The target was an ArsR family regulatory protein from Halanaerobium, possibly just one domain of it.

Target sequence: MKKLLNFLKCIADENRLKILKLLLDSQFCVCQLQELLDKSQSSVSQHLSYFKQLNLLNEDKSGKLIYYSIDRSVYDSFLANLISLKASSLSELELEDLENKINNLDTAAEIRTENKERGCC

The binder was a 117-residue nanobody, numbered here sequentially rather than by an antibody scheme.

Starting sequence: QVQLVESGGGLVQPGGSLRLSCAASRSLSRFDVVGWYRQAPGKERESVASHFPVSPTEYADSVKGRFTISRDNAKNTVYLQMNSLKPEDTAVYYCTTVSHLSFERSWGQGTQVTVSS

Folding the sequences together gives this model.
């Protein structure tokens, strides 16, 4: 859950969403991203650091320049994690603590509903 | 971490076929990304085929129509069927996975494929 949350926080920024789209479609160096976004080198580099921390970037060195693109396998893995929230059980998502808590609620509710209207909370 | 072990490499003549297998040490989720990369001598490692859980399968342009990635989740095995092999396909082939839960990439040790007459 923590890494998925960090990915969502990374893309919950308008400039980083623009960077994500650009780097999904092509590769760019920092100076090209500066021009496209009208941002300083330090601003672009800071945005890229969030992607680097998530291992989302491929780096292709050409002379003194580094060209960045998105690692599709890592990106698609974040998308797959989101989709798995519906398709997978709590155990499969490594959320056994919640599964145990739900089972305790159901057991308590089943015991109490034998003679009474079912209550919430 | 999953451990990945490739097999099925070898020497083959041009125009021939090979099927690579990649056995995983534990269950792979249908939501994990699986793929094959290759590295020829003096070249950088390159993606050959990627099977994405929620996106279309992708192939390098140089192998489209000749190679097919597949997976058997019941056997925890990933395959690469390689047809119409060319000398340019000579490389060490690596199986790779990315976990949809940990986002960690795992690599196999590689298997050599040599295409020569």
């Amino acid at each position: 859950m923590k890494k998925l949350l960090n990915f969502l926080k990374c893309i919950a920024d308008e400039n980083r969403l623009k960077i994500l789209k650009l780097l999904l479609d092509s590769q760019f160096c920092v100076c090209q991203l500066q021009e496209l976004l009208d941002k300083s080198q330090s601003s672009v580099s800071q945005h890229l650091s969030y992607f680097k921390q998530l291992n989302l970037l491929n780096e292709d060195k050409s002379g003194k320049l580094i060209y960045y693109s998105i690692d599709r396998s890592v990106y698609d893995s974040f998308l797959a994690n989101l989709i798995s929230l519906k398709a997978s059980s709590l155990s499969e998502l490594e959320l056994e603590d919640l599964e145990n808590k739900i089972n305790n609620l159901d057991t308590a509710a089943e015991i109490r509903t034998e003679n009474k209207e079912r209550g919430c909370c | 971490q999953v451990q990945l072990v490739e097999s099925g490499g070898g020497l083959v003549q041009p125009g021939g076929s090979l099927r690579l297998s990649c056995a995983a040490s534990r269950s792979l989720s249908r939501f994990d990304v699986v793929g094959w990369y290759r590295q020829a001598p003096g070249k950088e490692r390159e993606s050959v085929a990627s099977h994405f859980p929620v996106s279309p399968t992708e192939y390098a342009d140089s192998v489209k129509g000749r190679f097919t990635i597949s997976r058997d989740n019941a056997k925890n095995t990933v395959y690469l069927q390689m047809n119409s092999l060319k000398p340019e396909d000579t490389a060490v082939y690596y199986c790779t996975t990315v976990s949809h839960l940990s986002f960690e990439r795992s690599w196999g040790q590689g298997t050599q494929v040599t295409v020569s007459s």

The site was mostly helical and centred on target residues Arg72 to Ala87, with charged Arg72 and Asp76 at one end and small or nonpolar side chains further along. The binder's three CDR loops covered it, with CDR3 also reaching the target's Lys3, Leu93 and Glu94. All structures and outcomes below were predicted by a model, and none was measured. Each mutant was built on and compared with the incumbent, the best design up to that point.

## Mutant 1: positions 53 and 55

In this model, p.Pro53Lys/p.Ser55Arg appeared to leave the binder far worse at binding. In CDR2, Pro53 had rested on target Ala80 and Ser55 had hydrogen-bonded to target Asp76. The mutant had no reliable placement on the target. Arginine can pair with aspartate, but two long, charged side chains may have been too much for this compact turn.

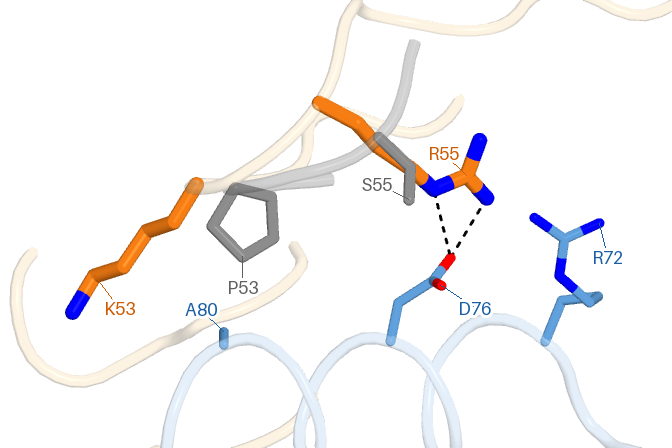
The p.Ser55Arg and p.Pro53Lys changes near target Arg72, Asp76 and Ala80, with old side chains gray, new ones orange and target residues blue. Only one of the repeated predictions is pictured each time, with dashes for its possible hydrogen bonds; the description keeps to bonds found in a majority of the models.

## Mutant 2: positions 53 and 104

With p.Pro53Tyr/p.Glu104Met, predicted binding was essentially unaffected. Tyr53 lay against target Ala80 as proline had, and binder position 104 only grazed target Lys3 either way. Nearby contacts shuffled, with binder Val54 trading target Ile83 for Ala80. Position 53 apparently had room for a ring but little to gain from it, and the starting design stayed.

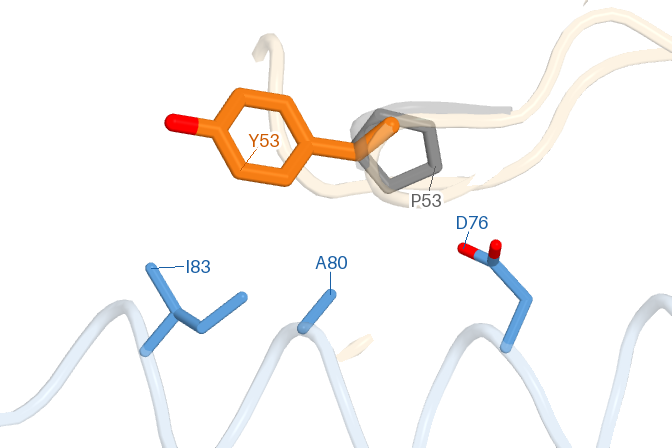
The p.Pro53Tyr change beside target Asp76, Ala80 and Ile83.

## Mutant 3: positions 99 and 100

Introducing p.Ser99Thr/p.His100Phe raised predicted binding, and this became the incumbent. In CDR3, His100 had touched target Ala80, whereas Phe100 lay across Asn81 and Ser84. Thr99, like serine, hardly met target Ser77. Binder Arg30 also gained a hydrogen bond to the target's Ala87 backbone. A more hydrophobic ring covering the helix was a plausible explanation, though neither change was tested alone.

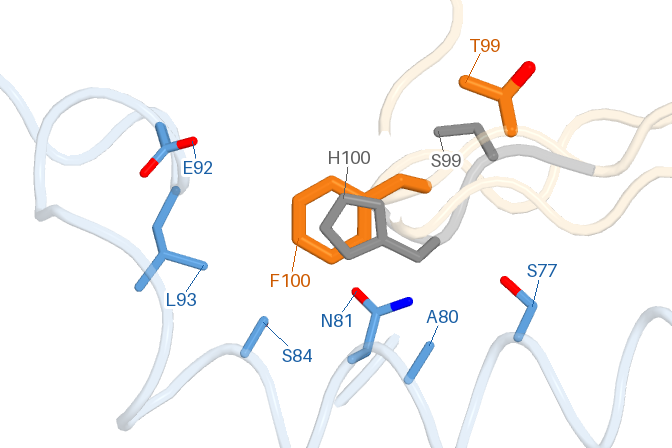
The p.His100Phe and p.Ser99Thr changes facing target Ser77, Ala80, Asn81 and Ser84.

## Mutant 4: positions 54 and 102

Carrying p.Val54Ile/p.Ser102Thr, the binder was predicted to bind less well than the incumbent. Val54 had nestled among target Leu79, Ala80 and Ile83, and the larger isoleucine kept only Leu79 and Ile83. Binder position 102 stayed at the fringe, near target Lys3. The hydrophobic patch may have fitted valine closely, although threonine could also have disturbed CDR3.

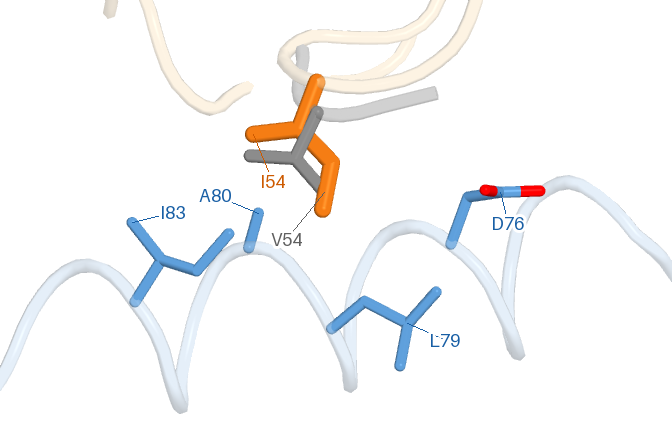
The p.Val54Ile change against target Leu79, Ala80 and Ile83.

## Mutant 5: positions 52 and 54

When p.Phe52Tyr/p.Val54Leu was modelled, it came out far behind the incumbent. Binder Phe52 had lain against target Arg72 and Asp76, with Val54 on the hydrophobic patch, but no dependable complex emerged for the mutant. Both changes lengthened side chains already touching the target, so crowding was a reasonable guess.

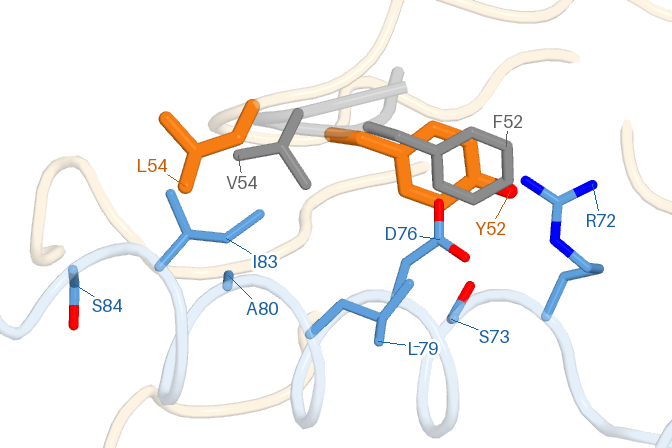
The p.Val54Leu and p.Phe52Tyr changes along target Arg72, Asp76, Leu79 and Ile83.

## Mutant 6: positions 52 and 98

On this prediction, p.Phe52Asp/p.Val98Tyr made binding much weaker, and the model could not place the binder with confidence. Aspartate at binder position 52 would have brought a negative charge next to target Asp76. Tyrosine would have put a large ring where binder Val98 met target Ser73. Either repulsion or crowding could have been responsible.

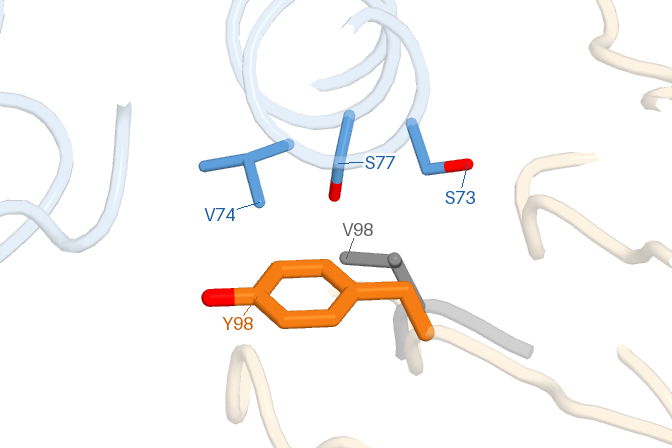
The p.Val98Tyr change next to target Ser73, Val74 and Ser77.

## Mutant 7: positions 54 and 55

The p.Val54Ile/p.Ser55Gly pair appeared, in the model, to leave the binder much worse at binding, with no convincing docked structure. Ile54 had still docked in mutant 4, which cast suspicion on glycine. It removed the hydroxyl of binder Ser55, the hydrogen-bond partner of target Asp76, and probably loosened the turn too.

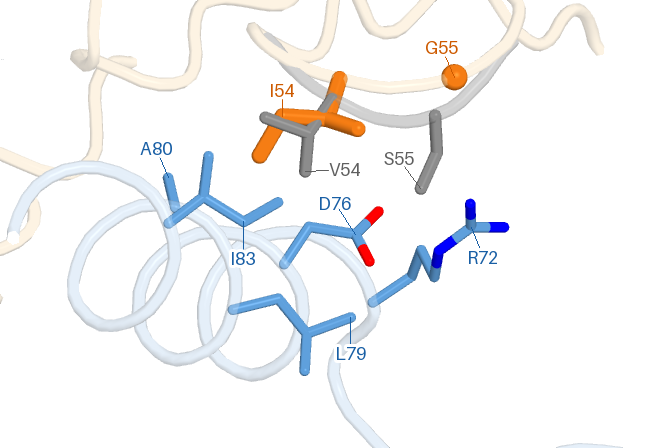
The p.Val54Ile and p.Ser55Gly changes near target Asp76, Leu79, Ala80 and Ile83.

## Mutant 8: positions 33 and 58

Here p.Val33Ile/p.Glu58Ile was examined, and computed binding was about the same, so the incumbent stood. In CDR1, Val33 had touched target Ser73, Asp76 and Ser77, while isoleucine shifted to Ser77 and Ala80. Replacing binder Glu58 removed a salt bridge to target Arg72. That bridge seemed dispensable, though new contacts from binder Phe31 to target Ala87, Ser88 and Glu92 may have compensated.

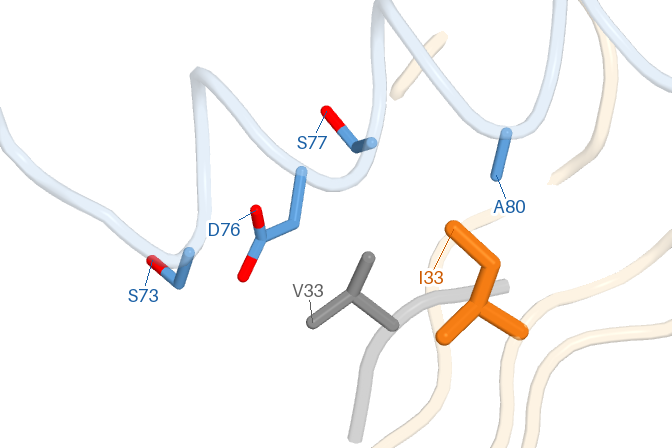
The p.Val33Ile change over target Ser73, Asp76, Ser77 and Ala80.

## Mutant 9: positions 101 and 105

Introducing p.Leu101Thr/p.Arg105Ser sharply lowered predicted binding and left no trustworthy binding mode. Binder Leu101 had leaned on target Leu93 and Glu94, with its backbone hydrogen-bonded to Asn81. Binder Arg105 had formed a salt bridge with target Asp71. Short polar side chains probably gave up both CDR3 anchors, and their separate costs could not be told apart.

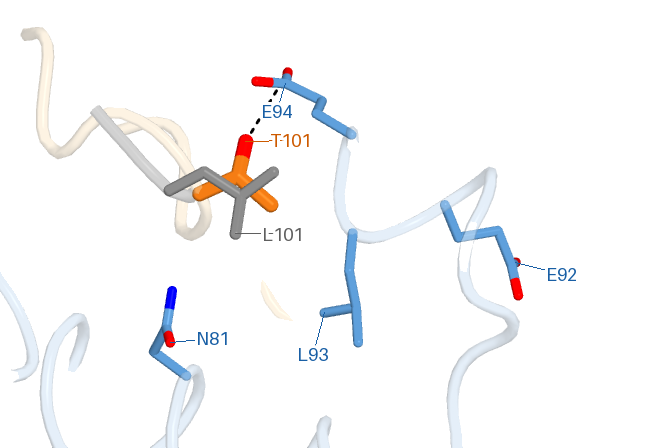
The p.Leu101Thr change by target Asn81, Leu93 and Glu94.

## Mutant 10: positions 98 and 103

With p.Val98Ile/p.Phe103Val, the binder improved in predicted binding and replaced the incumbent. Val98 had met only target Ser73, whereas Ile98 also reached Val74 and Ser77. Phe103 had spread over target Lys3, Ser77, Phe78 and Asn81, and valine kept just Phe78. Growing one side chain while shrinking the other may have seated CDR3 better on the helix.

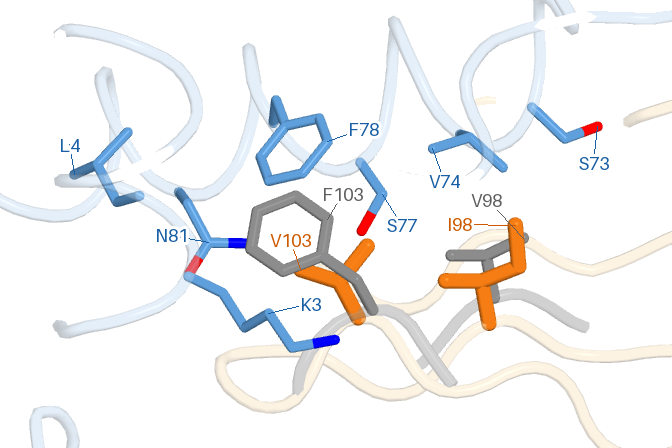
The p.Phe103Val and p.Val98Ile changes among target Lys3, Ser73, Val74, Ser77, Phe78 and Asn81.

## Mutant 11: positions 100 and 103

In the model, p.Phe100Leu/p.Val103Trp fell far behind the incumbent and had no credible pose. Leucine removed the flat binder ring covering target Asn81 and Ser84, while tryptophan put the bulkiest side chain beside target Phe78. Phenylalanine had fitted at position 103, but tryptophan may have exceeded the available room.

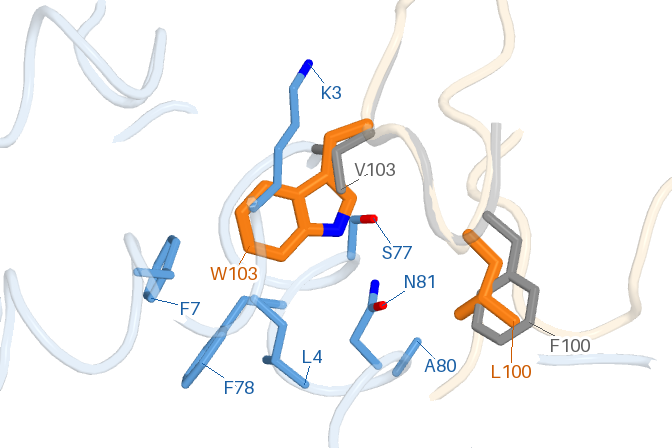
The p.Val103Trp and p.Phe100Leu changes near target Lys3, Phe78, Ala80 and Asn81.

## Mutant 12: positions 101 and 103

The prediction for p.Leu101Tyr/p.Val103Asp was much weaker binding, with the binder's position left uncertain. Aspartate would have set a charge against target Phe78, a poor substitute for valine's nonpolar contact. Tyrosine may also have fitted badly where binder Leu101 had met target Leu93 and Glu94.

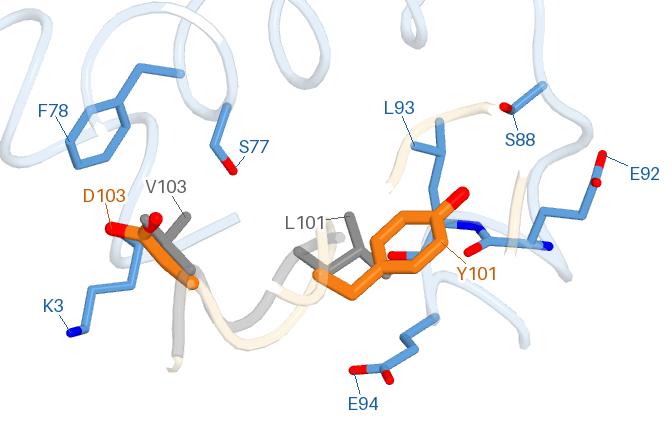
The p.Val103Asp and p.Leu101Tyr changes, laid onto the earlier design's pose, near target Phe78, Leu93 and Glu94.

## Mutant 13: positions 54 and 103

In this model, p.Val54Thr/p.Val103Phe appeared to leave the binder worse at binding. Threonine, valine-shaped but polar, kept target Ile83 and lost Leu79 and Ala80. Binder Phe103 regained its old contacts with target Lys3, Ser77 and Asn81, yet the mutant still trailed. A hydroxyl probably suited the hydrophobic patch poorly, though the returning ring may have shared the blame.

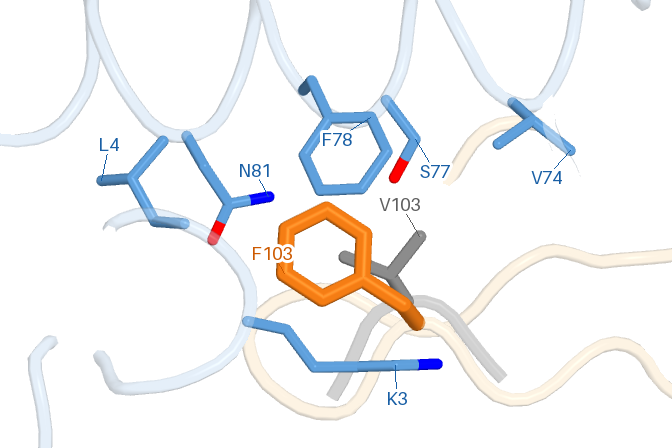
The p.Val103Phe change amid target Lys3, Ser77, Phe78 and Asn81.

## Mutant 14: positions 52 and 102

With p.Phe52Met/p.Ser102Gly, modelled binding was little affected, and the incumbent remained. Met52 kept the ring's contacts with target Ser73 and Asp76 but lost Arg72, while binder residues 54 and 55 gained backbone hydrogen bonds to Asp76. Gly102, like serine, only skimmed target Lys3. An aromatic ring at position 52 therefore seemed unnecessary.

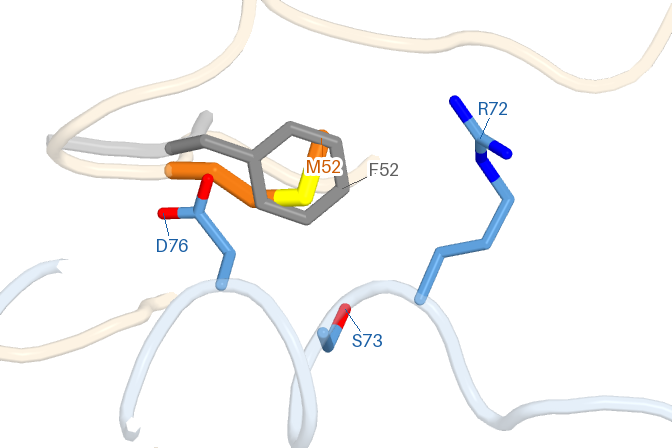
The p.Phe52Met change alongside target Arg72, Ser73 and Asp76.

## Mutant 15: positions 31 and 102

Introducing p.Phe31Lys/p.Ser102Ala left predicted binding roughly intact and was not carried forward. In CDR1, Phe31 had covered target Ala80 and Ser84, whereas lysine hydrogen-bonded to Ser88. Binder Ala102 made a backbone hydrogen bond to target Lys3, and binder Arg30 lost its bond to target Ala87. At this edge, polar contacts could apparently stand in for packing.

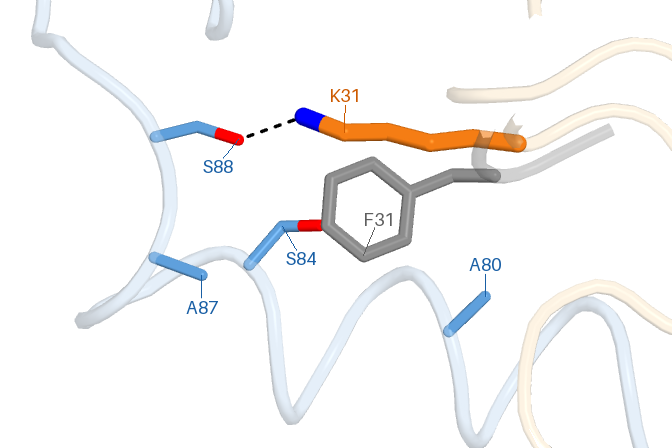
The p.Phe31Lys change near target Ala80, Ser84, Ala87 and Ser88.

## Mutant 16: positions 52 and 102

Carrying p.Phe52Trp/p.Ser102Pro, the binder was badly impaired in predicted binding and could not be docked reliably. Tryptophan would have added bulk against target Arg72, Ser73 and Asp76. Binder position 102 had accepted glycine and alanine, but proline restricts the backbone and may have distorted CDR3.

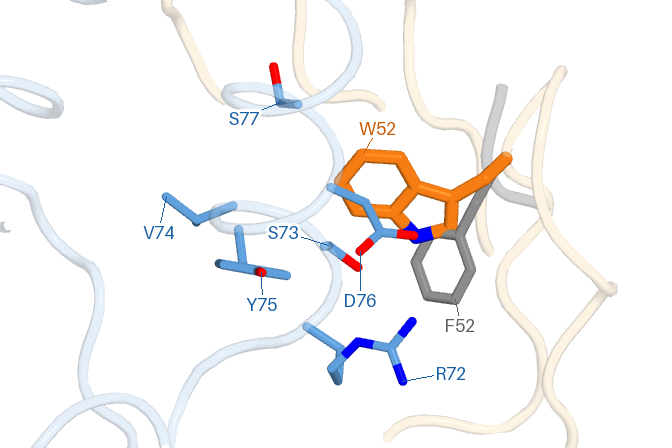
The p.Phe52Trp change, laid onto the earlier design's pose, beside target Arg72, Ser73 and Asp76.

## Mutant 17: positions 52 and 100

When p.Phe52Trp/p.Phe100Tyr was computed, it landed far behind the incumbent. Trp52 touched the same target residues as phenylalanine, and Tyr100 added Ala80 and a backbone hydrogen bond to Asn81. However, binder Val33 and Ile98 both lost target Ser77, and binder Leu101 lost its bond to Asn81. The larger side chains may have propped the binder off the helix, though these shifts hardly explained so large a drop.

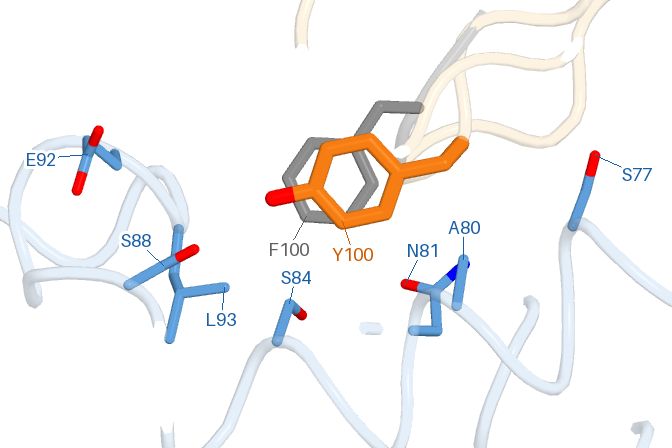
The p.Phe100Tyr change across target Ala80, Asn81 and Ser84.

## Mutant 18: positions 31 and 52

On this prediction, p.Phe31Tyr/p.Phe52Ser made binding stronger, and it became the incumbent. Tyr31 kept the ring's contacts with target Ala80 and Ser84. Ser52 gave up target Arg72 and Ser73 but hydrogen-bonded to Asp76. Binder Val33 and Val54 also closed onto Asp76, and binder Ser50 bonded to target Ser73. A small hydrogen-bond donor plausibly let CDR2 settle around the acid, although tyrosine's share was not isolated.

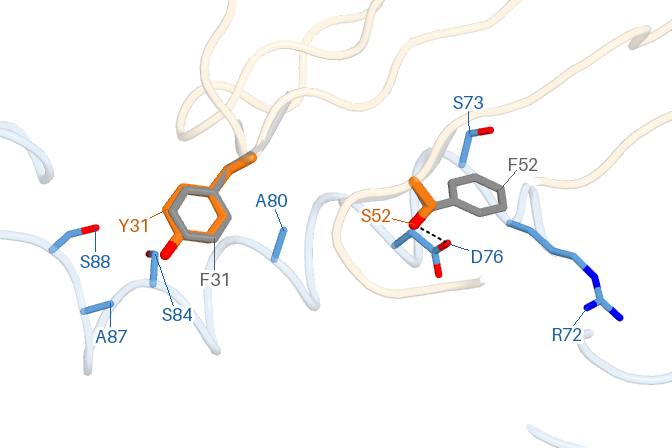
The p.Phe31Tyr and p.Phe52Ser changes along target Ser73, Asp76, Ala80 and Ser84.

## The resulting design

Mutant 18 was the best overall, with a confidently modelled interface and predicted binding far better than at the start. It carried p.Phe31Tyr/p.Phe52Ser/p.Val98Ile/p.Ser99Thr/p.His100Phe/p.Phe103Val.

Final sequence: QVQLVESGGGLVQPGGSLRLSCAASRSLSRYDVVGWYRQAPGKERESVASHSPVSPTEYADSVKGRFTISRDNAKNTVYLQMNSLKPEDTAVYYCTTITFLSVERSWGQGTQVTVSS

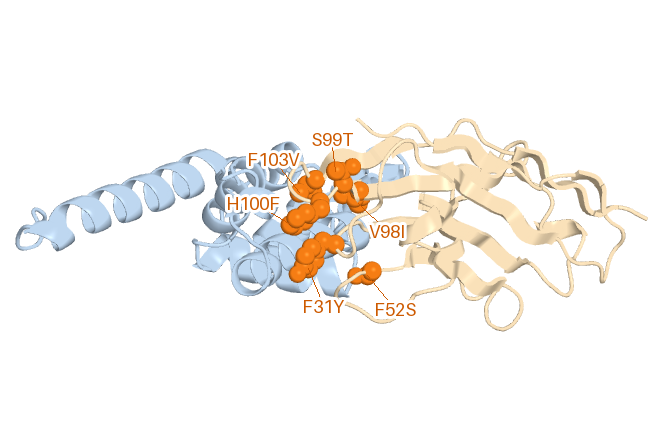
The whole final complex, with the target pale blue, the binder pale orange and side chains that differ from the start as orange spheres.

## What the target wanted

Since changes came in pairs, preferences at single positions were inferences. Around target Asp76, the predictions favored small hydrogen-bond donors, namely serines at binder positions 52 and 55. On the patch of target Leu79, Ala80 and Ile83 they favored binder Val54, as every mutant with isoleucine, leucine or threonine there fell behind.

In CDR3 they favored fitted hydrophobic side chains: Ile98 on target Ser73, Val74 and Ser77, Phe100 on Asn81 and Ser84, Leu101 on Leu93 and Glu94, and Val103 on Phe78. Binder Arg105 looked worth keeping opposite target Asp71. Binder positions 31, 33, 53, 58 and 104 were more forgiving, and 102 accepted glycine or alanine.

The predictions argued against aspartate, tyrosine or tryptophan at binder position 52, arginine or glycine at 55, tyrosine at 98, proline at 102, and aspartate or tryptophan at 103. Overall they favored side chains sized to lie close against the helix, with hydroxyls at its acid and nonpolar groups on its hydrophobic patches.